# Reading a Nanobody Interface: A Campylobacter Cupin Domain-Containing Protein

Target, a cupin domain-containing protein from Campylobacter: MEVGVKEYQKGDYEQKHHHKITTEITLIVRGRVKMNGVEYQKGDIIVIEPNEASDFEALEDTISVVVKMPCVLDDKYLGEAK

Starting nanobody, numbered sequentially along the chain: EVQLVESGGGLVQPGGSLRLSCAASGYTFSDYINGWYRQAPGKGREFVAAIFTGGTTRYADSVKGRFTISRDNSKNTVYLQMNSLRAEDTAVYYCAARDDDDFNTRYWGQGTQVTVSS

Modelled complex:
Amino acid sequence: MEVGVKEYQKGDYEQKHHHKITTEITLIVRGRVKMNGVEYQKGDIIVIEPNEASDFEALEDTISVVVKMPCVLDDKYLGEAK
Amino acid sequence: EVQLVESGGGLVQPGGSLRLSCAASGYTFSDYINGWYRQAPGKGREFVAAIFTGGTTRYADSVKGRFTISRDNSKNTVYLQMNSLRAEDTAVYYCAARDDDDFNTRYWGQGTQVTVSS
Repeated sequence: MEVGVKEYQKGDYEQKHHHKITTEITLIVRGRVKMNGVEYQKGDIIVIEPNEASDFEALEDTISVVVKMPCVLDDKYLGEAK
Repeated sequence: EVQLVESGGGLVQPGGSLRLSCAASGYTFSDYINGWYRQAPGKGREFVAAIFTGGTTRYADSVKGRFTISRDNSKNTVYLQMNSLRAEDTAVYYCAARDDDDFNTRYWGQGTQVTVSS
């Protein structure tokens, strides 16, 4: 398992990507974001399953906590899953 | 000792063009997302443009069709071509570099002033 804190400036974007093994769990600690066209705010938790593609846009200055379970090296792939 | 140095700012009339440059050193240039941000007096810093490690670009809606971000990996330089400039584009423009998966570490240049005025 891997846990990280990420800080974003308003307008920051993470390109659409997916994982093949890892479940990615994102908690919004502060700010407002859009993921896969849906807006989220402080207190929201977003779960992205393996092979589910997601992008991320910071609509405000944002702090998130991201959990990756399991922790797998080199498990991030650009774009939609095949 | 990452360094980002902006240049190319100045005074220009509405409708004019400027090209900003950002010379980068102290990191593996091609492994980072490079971007431009701007800050007008009395306002927060806002996103302008980014170029991702794979070459995909992203723009703020307010600059789409007028600004073009590019980079030259052989010169470790990021460019912002600004066309059809408007008074509301007046700001200090900052070059930024960030790791694709690490937002705890972001590097900023010192900024270059762009003034669009008759």

Every structure and outcome below is computed, not measured: binding is predicted from how a model scores the interface.

## The CDR2 loop

Problem: The first mutant carries one edit, G54D. In the starting design, the binder's Gly54 sits in CDR2 and makes no lasting contact with the target. Would G54D be expected to raise or lower binding?

Solution: Raise it, most likely. The mutant becomes the working design. Asp54 now hydrogen-bonds to the target's Gln15, and the binder's Arg45 gains contact with Gln9. The likely reason is that glycine has no side chain to offer, while aspartate brings a polar group to a polar neighbor.

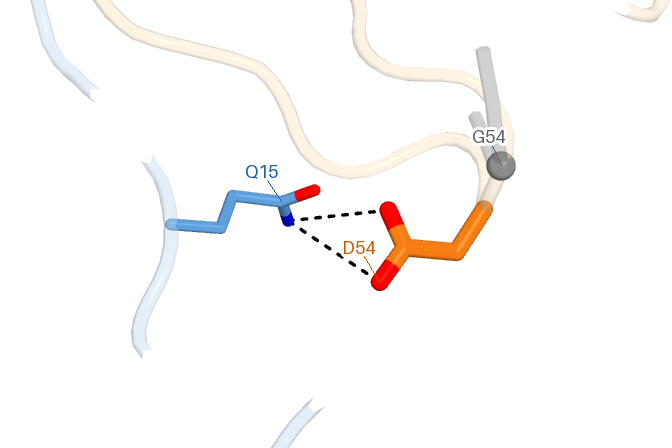
Close-up of G54D with the target's Gln15; the old side chain is gray, the new one orange and the target blue. Throughout, dashed lines are the polar contacts of just the one model drawn; the description keeps to bonds found in a majority of the models.

## The CDR3 loop

Problem: Three edits come together in CDR3: D100F, D102Y and F103D. The binder's Asp100 forms a salt bridge with the target's Lys76, Asp102 touches nothing consistently, and Phe103 lies against Tyr8, Asp12 and Glu14. Is this mutant predicted to weaken or strengthen the association with the target?

Solution: Strengthen it. All three edits are carried forward. Phe100 now rests against Lys76, Tyr77 and Leu78, with its backbone hydrogen-bonded to Lys76. Tyr102 meets Leu73, and Asp103 forms salt bridges with Lys6 and Lys76, though it also sits near the like-charged Glu14. Arg98 gains a salt bridge with Glu14. Hydrophobic contact at 100 and negative charge beside lysines at 103 probably both suit this surface, but the edits can't be credited separately.

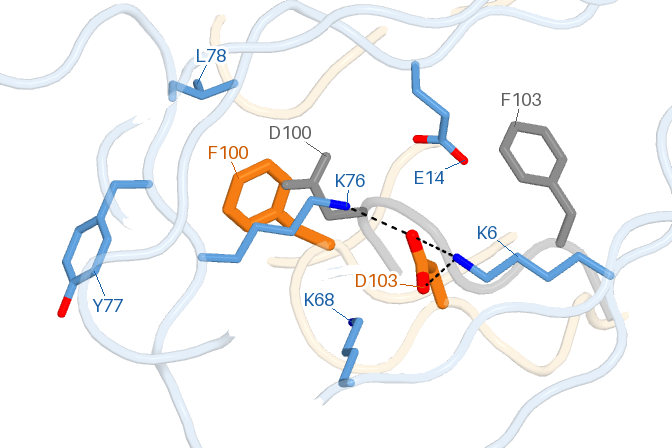
Close-up of D100F and F103D, the old binder laid onto the new pose, with the target's Lys6, Glu14, Lys68, Lys76, Tyr77 and Leu78.

## CDR2 and CDR3 together

Problem: The next mutant combines D54E, R58Y and N104Q. In the working design, Asp54 bonds to Gln15 and touches Leu78. Arg58 forms a salt bridge with Glu57, lies against Tyr13 and hydrogen-bonds to the backbone of Gly11. Asn104 hydrogen-bonds to Glu2. Is this mutant predicted to be a stronger binder than the working design?

Solution: No, far weaker. The working design stays as it was. The model no longer places the binder with any confidence, so there are no new contacts to read. One plausible factor is that tyrosine at 58 has no positive charge to pair with Glu57.

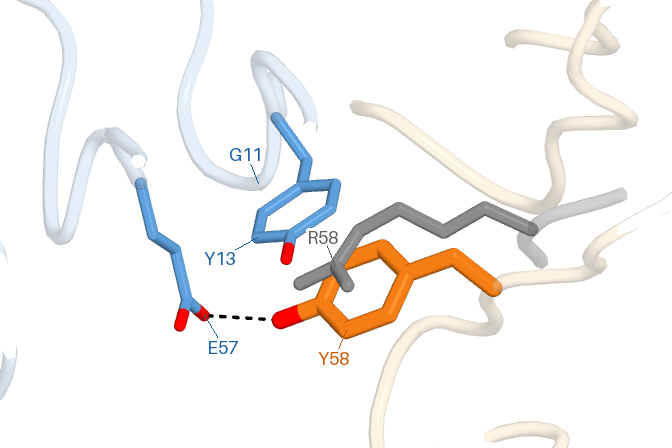
Close-up of R58Y with the target's Gly11, Tyr13 and Glu57.

Problem: Now take F52V, R98S and D101L. The binder's Phe52 rests on the target's Tyr13 and Gln15. Arg98 forms a salt bridge with Glu14 and hydrogen-bonds to the backbone of Tyr13, while Asp101 sits near the like-charged Asp74. Would these edits be expected to raise or lower binding?

Solution: Lower it, most likely, and by a wide margin. None is kept. The predicted placement is too uncertain to give contacts. Serine's lack of charge at 98, where Arg98 had paired with Glu14, may contribute.

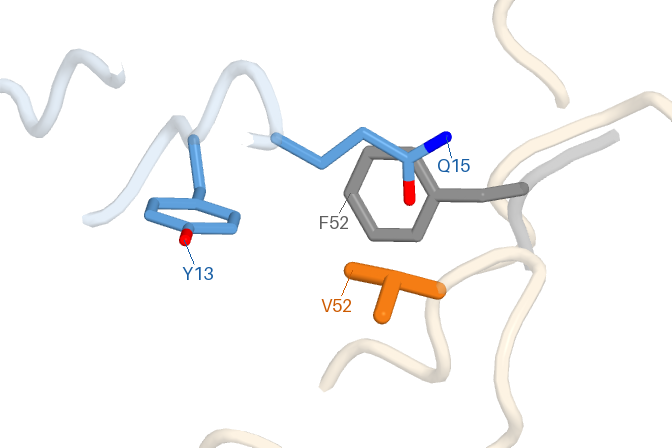
Close-up of F52V with the target's Tyr13 and Gln15.

Problem: This mutant carries R98L, F100N and D101S. Arg98 and Asp101 have the surroundings just described, and Phe100 lies along Lys76, Tyr77 and Leu78. Is the mutant predicted to weaken or strengthen the association?

Solution: Weaken it, severely. The working design is unchanged. Again no reliable arrangement emerges. Asparagine is polar and not aromatic, so it probably suits the surface near Leu78 less well than phenylalanine, although the other two edits may matter as much.

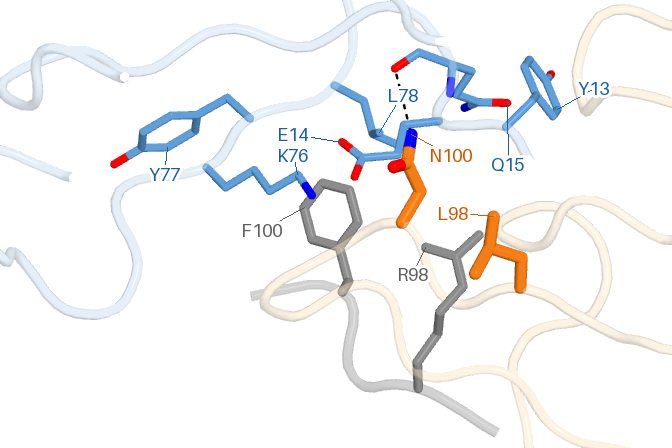
Close-up of R98L and F100N with the target's Tyr13, Glu14, Gln15, Lys76, Tyr77 and Leu78.

Problem: The edits R58K, F100L and Y102F look gentler. Lysine keeps the positive charge opposite Glu57, leucine keeps position 100 hydrophobic, and phenylalanine keeps the ring that Tyr102 sets against Leu73. Is this mutant predicted to be stronger than the working design?

Solution: No, much weaker. All three edits are dropped. The model can't settle on how the binder sits, so contacts don't explain the result. Perhaps keeping charge or hydrophobicity alone is not enough at one or more of these positions.

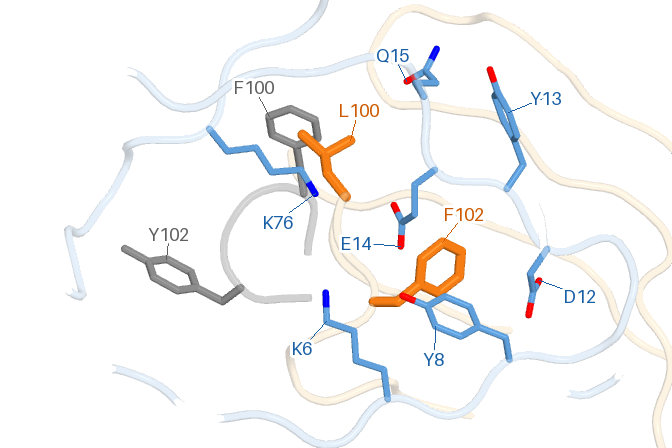
Close-up of F100L and Y102F, laid onto the earlier design's pose, with the target's Lys6, Tyr8, Asp12, Tyr13, Glu14, Gln15 and Lys76.

Problem: Next come R58V, D103P and R106K. Arg58 pairs with Glu57, Asp103 with Lys6 and Lys76, and Arg106 with Asp12. Would this mutant be expected to bind more or less strongly?

Solution: Less strongly, and by a large amount. The working design stands. The binder's placement is lost in the model. Valine and proline are both uncharged, so two salt-bridge partners disappear at once, which is a likely part of the trouble.

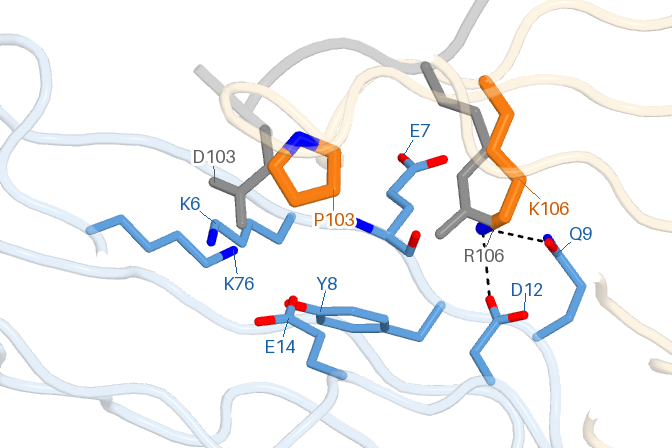
Close-up of D103P and R106K with the target's Lys6, Glu7, Tyr8, Gln9, Asp12, Glu14 and Lys76.

Problem: Consider F52S, N104Q and R106I. Phe52 covers Tyr13 and Gln15, Asn104 hydrogen-bonds to Glu2, and Arg106 forms its salt bridge with Asp12. Is this mutant predicted to weaken or strengthen the association?

Solution: Weaken it, by a wide margin. Nothing is carried forward. No trustworthy set of contacts replaces the old one. Isoleucine can't form a salt bridge with Asp12, which may be one cause among the three edits.

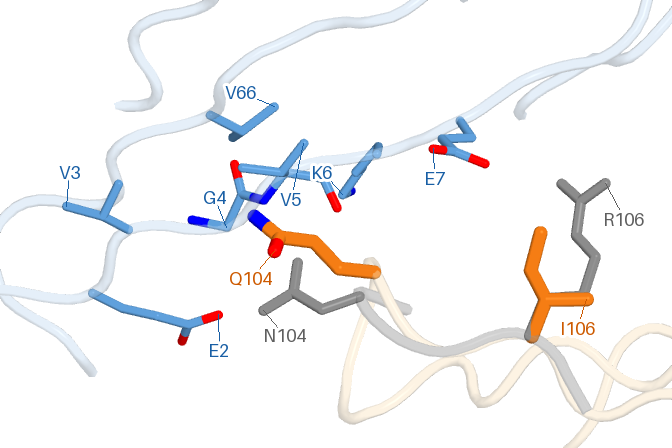
Close-up of N104Q and R106I, laid onto the earlier design's pose, with the target's Glu2, Val3, Gly4, Val5, Lys6, Glu7 and Val66.

Problem: This mutant has T53I, R58G and R98D. Thr53 only grazes the target's Leu78, whereas Arg58 and Arg98 hold Glu57 and Glu14 through salt bridges. Is it predicted to be a stronger binder?

Solution: No, far weaker. The working design remains. Here some contacts can be read: Gly58 keeps only a hydrogen bond from its backbone to Tyr13, while Ile53 and Asp98 make no lasting contact. Phe47 and Trp108 gain contacts in the framework, but these don't rescue the prediction. Losing two positive charges beside target glutamates probably hurts.

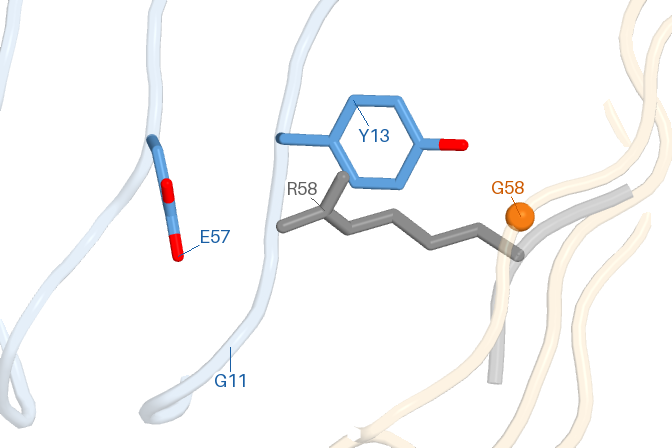
Close-up of R58G with the target's Gly11, Tyr13 and Glu57.

## Inside the CDR3 loop

Problem: A single edit, Y102P, replaces the tyrosine that rests against the target's Leu73. Would it be expected to raise or lower binding?

Solution: Lower it, most likely, and sharply. Tyr102 stays in the working design. The edit stands alone, so the predicted loss belongs to it in this setting. Proline lacks tyrosine's aromatic ring, which may matter, but with no dependable pose the contacts can't confirm it.

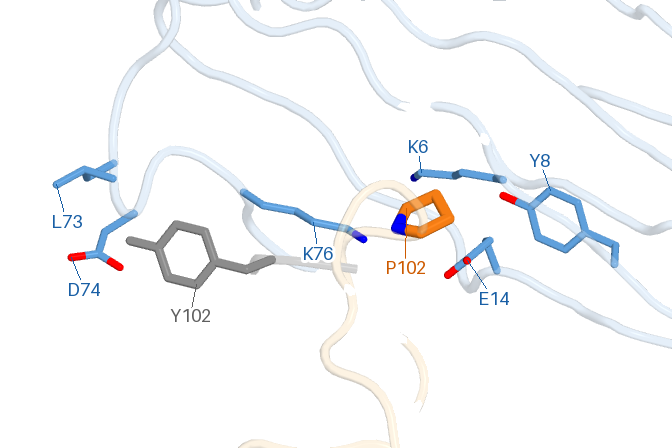
Close-up of Y102P, laid onto the earlier design's pose, with the target's Lys6, Tyr8, Glu14, Leu73, Asp74 and Lys76.

Problem: R98S, F100L and R106L come together. The two arginines pair with Glu14 and Asp12, and Phe100 lies against Lys76, Tyr77 and Leu78. Is the mutant predicted to weaken or strengthen the association?

Solution: Weaken it, heavily. The working design is kept. The modelled interface loses its definition. Both replacements for arginine are uncharged, so the loss of pairing with target acids is a reasonable suspect.

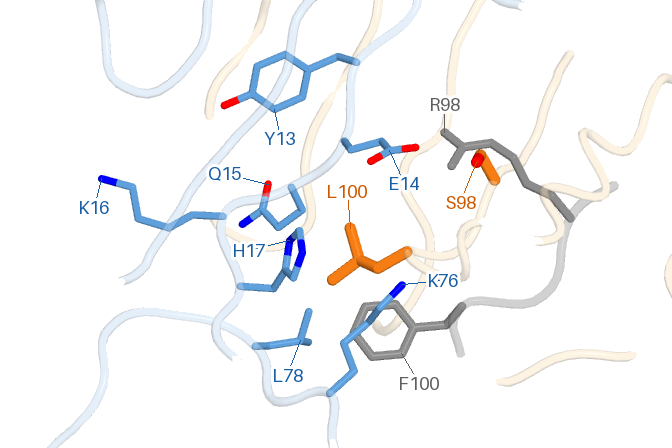
Close-up of R98S and F100L with the target's Tyr13, Glu14, Gln15, Lys16, His17, Lys76 and Leu78.

Problem: Now D99G, Y102P and D103F are made together. Asp99 has no consistent partner, Tyr102 meets Leu73, and Asp103 pairs with Lys6 and Lys76 while sitting near Glu14. Is this mutant predicted to be stronger than the working design?

Solution: Yes, stronger. It becomes the new working design. The pose shifts: Pro102 touches Glu2 and makes backbone hydrogen bonds to Val5 and Lys6, and Phe103 rests against Val5. Arg98 adds Asp12 to its salt bridges, and Asp101 gains a backbone hydrogen bond to Lys6. Phe100 gives up its contacts with Lys76. Phenylalanine beside Val5 is a sensible hydrophobic match, but the gain belongs to the three edits jointly.

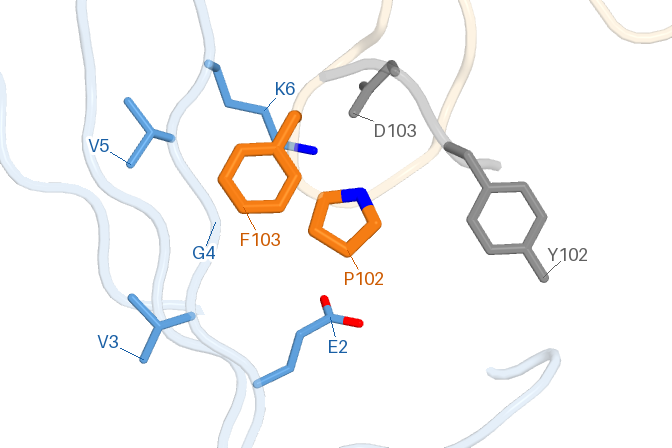
Close-up of Y102P and D103F, the old binder laid onto the new pose, with the target's Glu2, Val3, Gly4, Val5 and Lys6.

Problem: F100I is tried alone. In the shifted pose, Phe100 makes only slight contact with Lys6, Glu14 and Lys76. Would the edit be expected to raise or lower binding?

Solution: Lower it, most likely, by a large amount. Phe100 stays. Ile100 grazes Lys76, and Asp101 gains salt bridges with Lys6, Lys68 and Lys76, yet the backbone hydrogen bonds from Asp101 to Lys6 and from Pro102 to Val5 vanish. The contacts don't fully explain so large a drop; the missing aromatic ring may play a part.

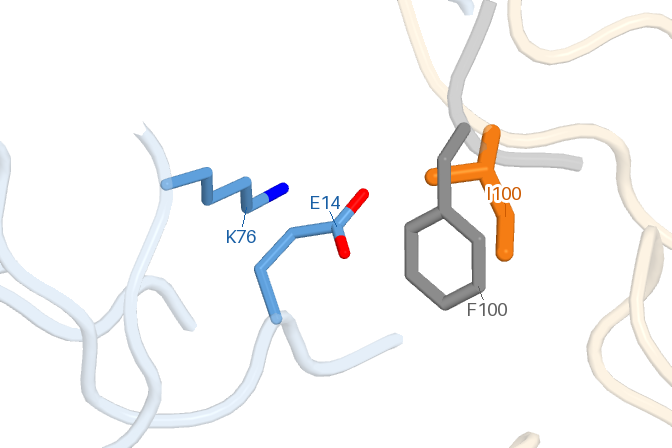
Close-up of F100I with the target's Glu14 and Lys76.

Problem: The next mutant carries D54N, D101Y and F103Y. Asp54 hydrogen-bonds to Gln15, Asp101 to Lys6 through its backbone, and Phe103 lies on Val5. Is it predicted to weaken or strengthen the association?

Solution: Weaken it, and greatly. The working design holds. No clear placement survives. Two of the edits remove negative charge from the binder, which may suit the nearby lysines less, but the edits can't be separated.

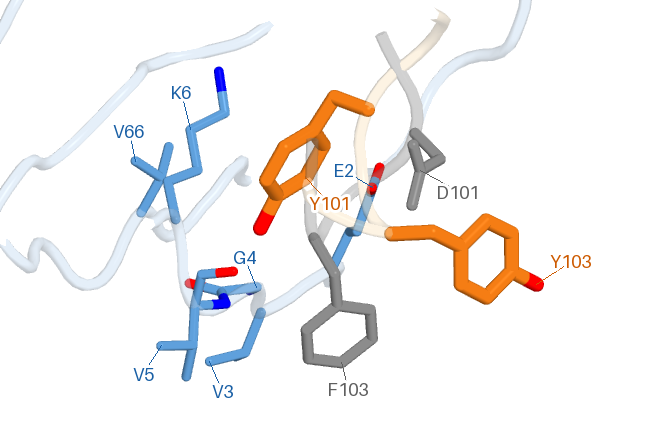
Close-up of D101Y and F103Y with the target's Glu2, Val3, Gly4, Val5, Lys6 and Val66.

Problem: P102S changes only the proline that touches Glu2 and whose backbone bonds to Val5 and Lys6. Is this mutant predicted to be a stronger binder?

Solution: No, far weaker. Pro102 is retained. Ser102 keeps no lasting contact, Arg98 loses Asp12, and Asp101 loses Lys6. Tyr37 returns to Asp12 and Phe100 to Lys76, without making up the loss. Serine is smaller and more polar, which may leave it less suited to this spot.

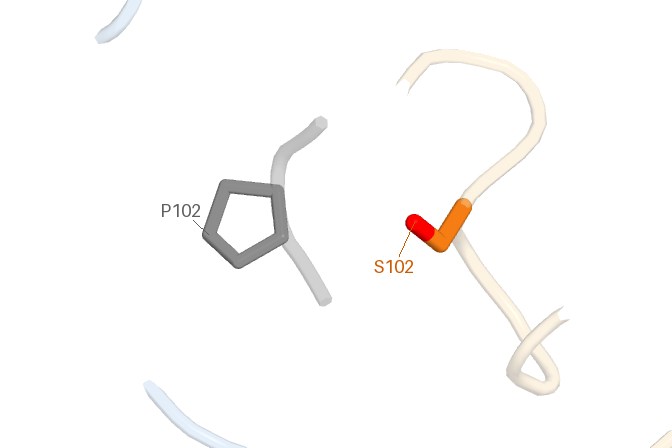
Close-up of P102S, the old binder laid onto the new pose, with no target residue close enough to be drawn.

Problem: F52V, R98K and D101L are combined. Phe52 covers Tyr13 and Gln15, Arg98 pairs with Asp12 and Glu14, and Asp101 bonds to Lys6 through its backbone. Would binding be expected to rise or fall?

Solution: Fall, most likely, and steeply. The working design is untouched. The model offers no firm pose. Lysine keeps the charge at 98, so charge alone evidently doesn't secure the prediction; valine's smaller, non-aromatic side chain at 52 may contribute.

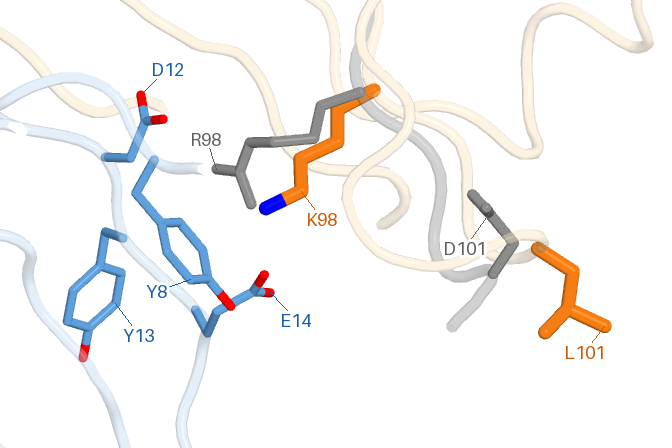
Close-up of R98K and D101L, laid onto the earlier design's pose, with the target's Tyr8, Asp12, Tyr13 and Glu14.

Problem: F103Y, alone, adds one hydroxyl group to the ring resting on Val5. Is it predicted to weaken or strengthen the association?

Solution: Weaken it, by a wide margin. Phe103 stays. Tyr103 turns to Glu2, touching it and forming a hydrogen bond, and Phe100 gains Lys76 and Leu78. Meanwhile, Arg98 loses Asp12 and Asp101 loses Lys6. The more polar ring probably suits Val5 less well.

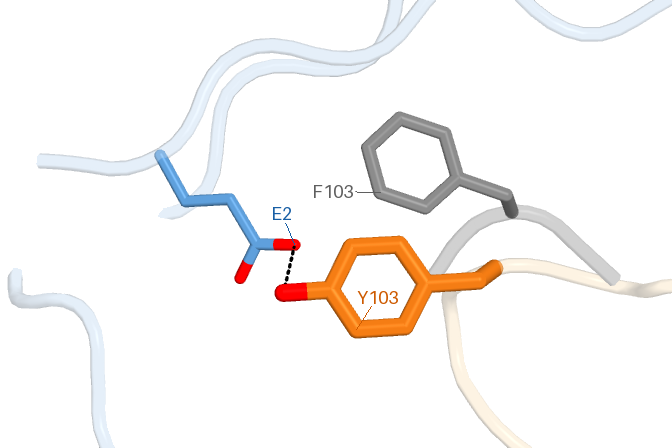
Close-up of F103Y, the old binder laid onto the new pose, with the target's Glu2.

Problem: N104Q, also alone, lengthens a side chain that touches Lys6 and hydrogen-bonds to the backbone of Glu7. Is this mutant predicted to be stronger than the working design?

Solution: No, much weaker. Asn104 is kept. The chemistry is nearly the same, so the extra length is the likely problem, though without a settled pose the contacts can't show how.

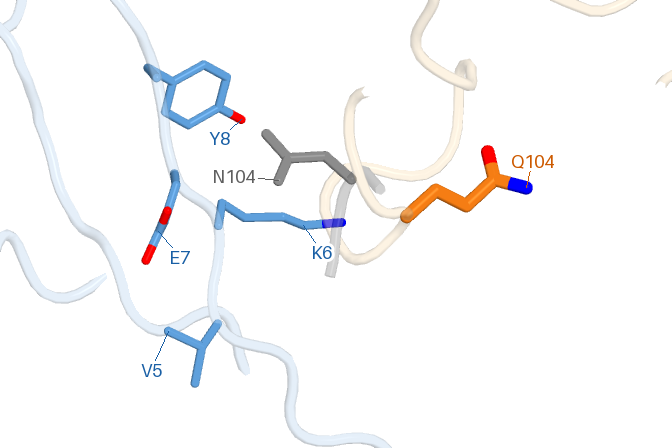
Close-up of N104Q, laid onto the earlier design's pose, with the target's Val5, Lys6, Glu7 and Tyr8.

The overall best is therefore the mutant that joined D99G, Y102P and D103F to the earlier edits. It differs from the start by G54D, D99G, D100F and D102P, with Phe103 restored, and its predicted binding is far stronger.

Final design: EVQLVESGGGLVQPGGSLRLSCAASGYTFSDYINGWYRQAPGKGREFVAAIFTDGTTRYADSVKGRFTISRDNSKNTVYLQMNSLRAEDTAVYYCAARGFDPFNTRYWGQGTQVTVSS

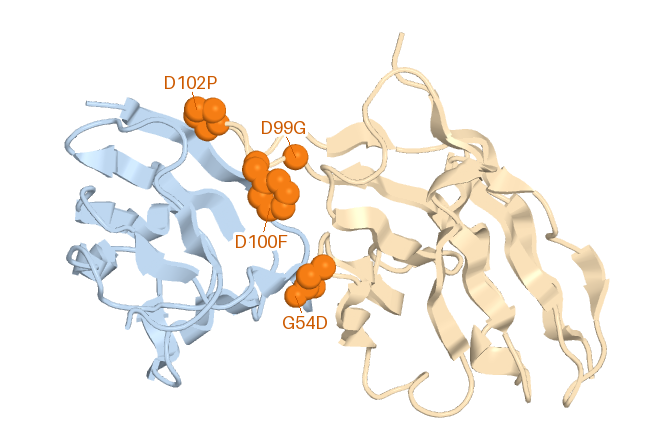
The whole final complex, with the target pale blue, the binder pale orange and the side chains that differ from the start as orange spheres.

## What this target wants from a binder

The predictions favor arginines facing the target's acids: Arg58 at Glu57, Arg98 at Asp12 and Glu14, and Arg106 at Asp12. Every mutant that replaces one fares far worse, even with lysine, but always alongside other edits, so each arginine's own share is unproven.

In CDR2, Asp54 beside Gln15 is better supported, since G54D helps alone; glutamate and asparagine there appear only in failing combinations. Phe52, against Tyr13 and Gln15, likewise seems best left aromatic, though it is never tested alone.

In CDR3, the clearest lessons come from single edits to the later working design. Position 100 favors phenylalanine over isoleucine, 102 proline over serine, 103 phenylalanine over tyrosine beside Val5, and 104 asparagine over the longer glutamine. Asp101 is best kept for now, as its replacements fail only in company.

Context matters too. Y102P is predicted to hurt badly alone, yet it belongs to a winning trio with D99G and D103F. Aspartate at 103 also served in the earlier pose, near Lys6 and Lys76. So avoid judging a CDR3 residue apart from its neighbors, avoid stripping charge opposite the target's acids, and don't assume that a similar side chain will substitute safely.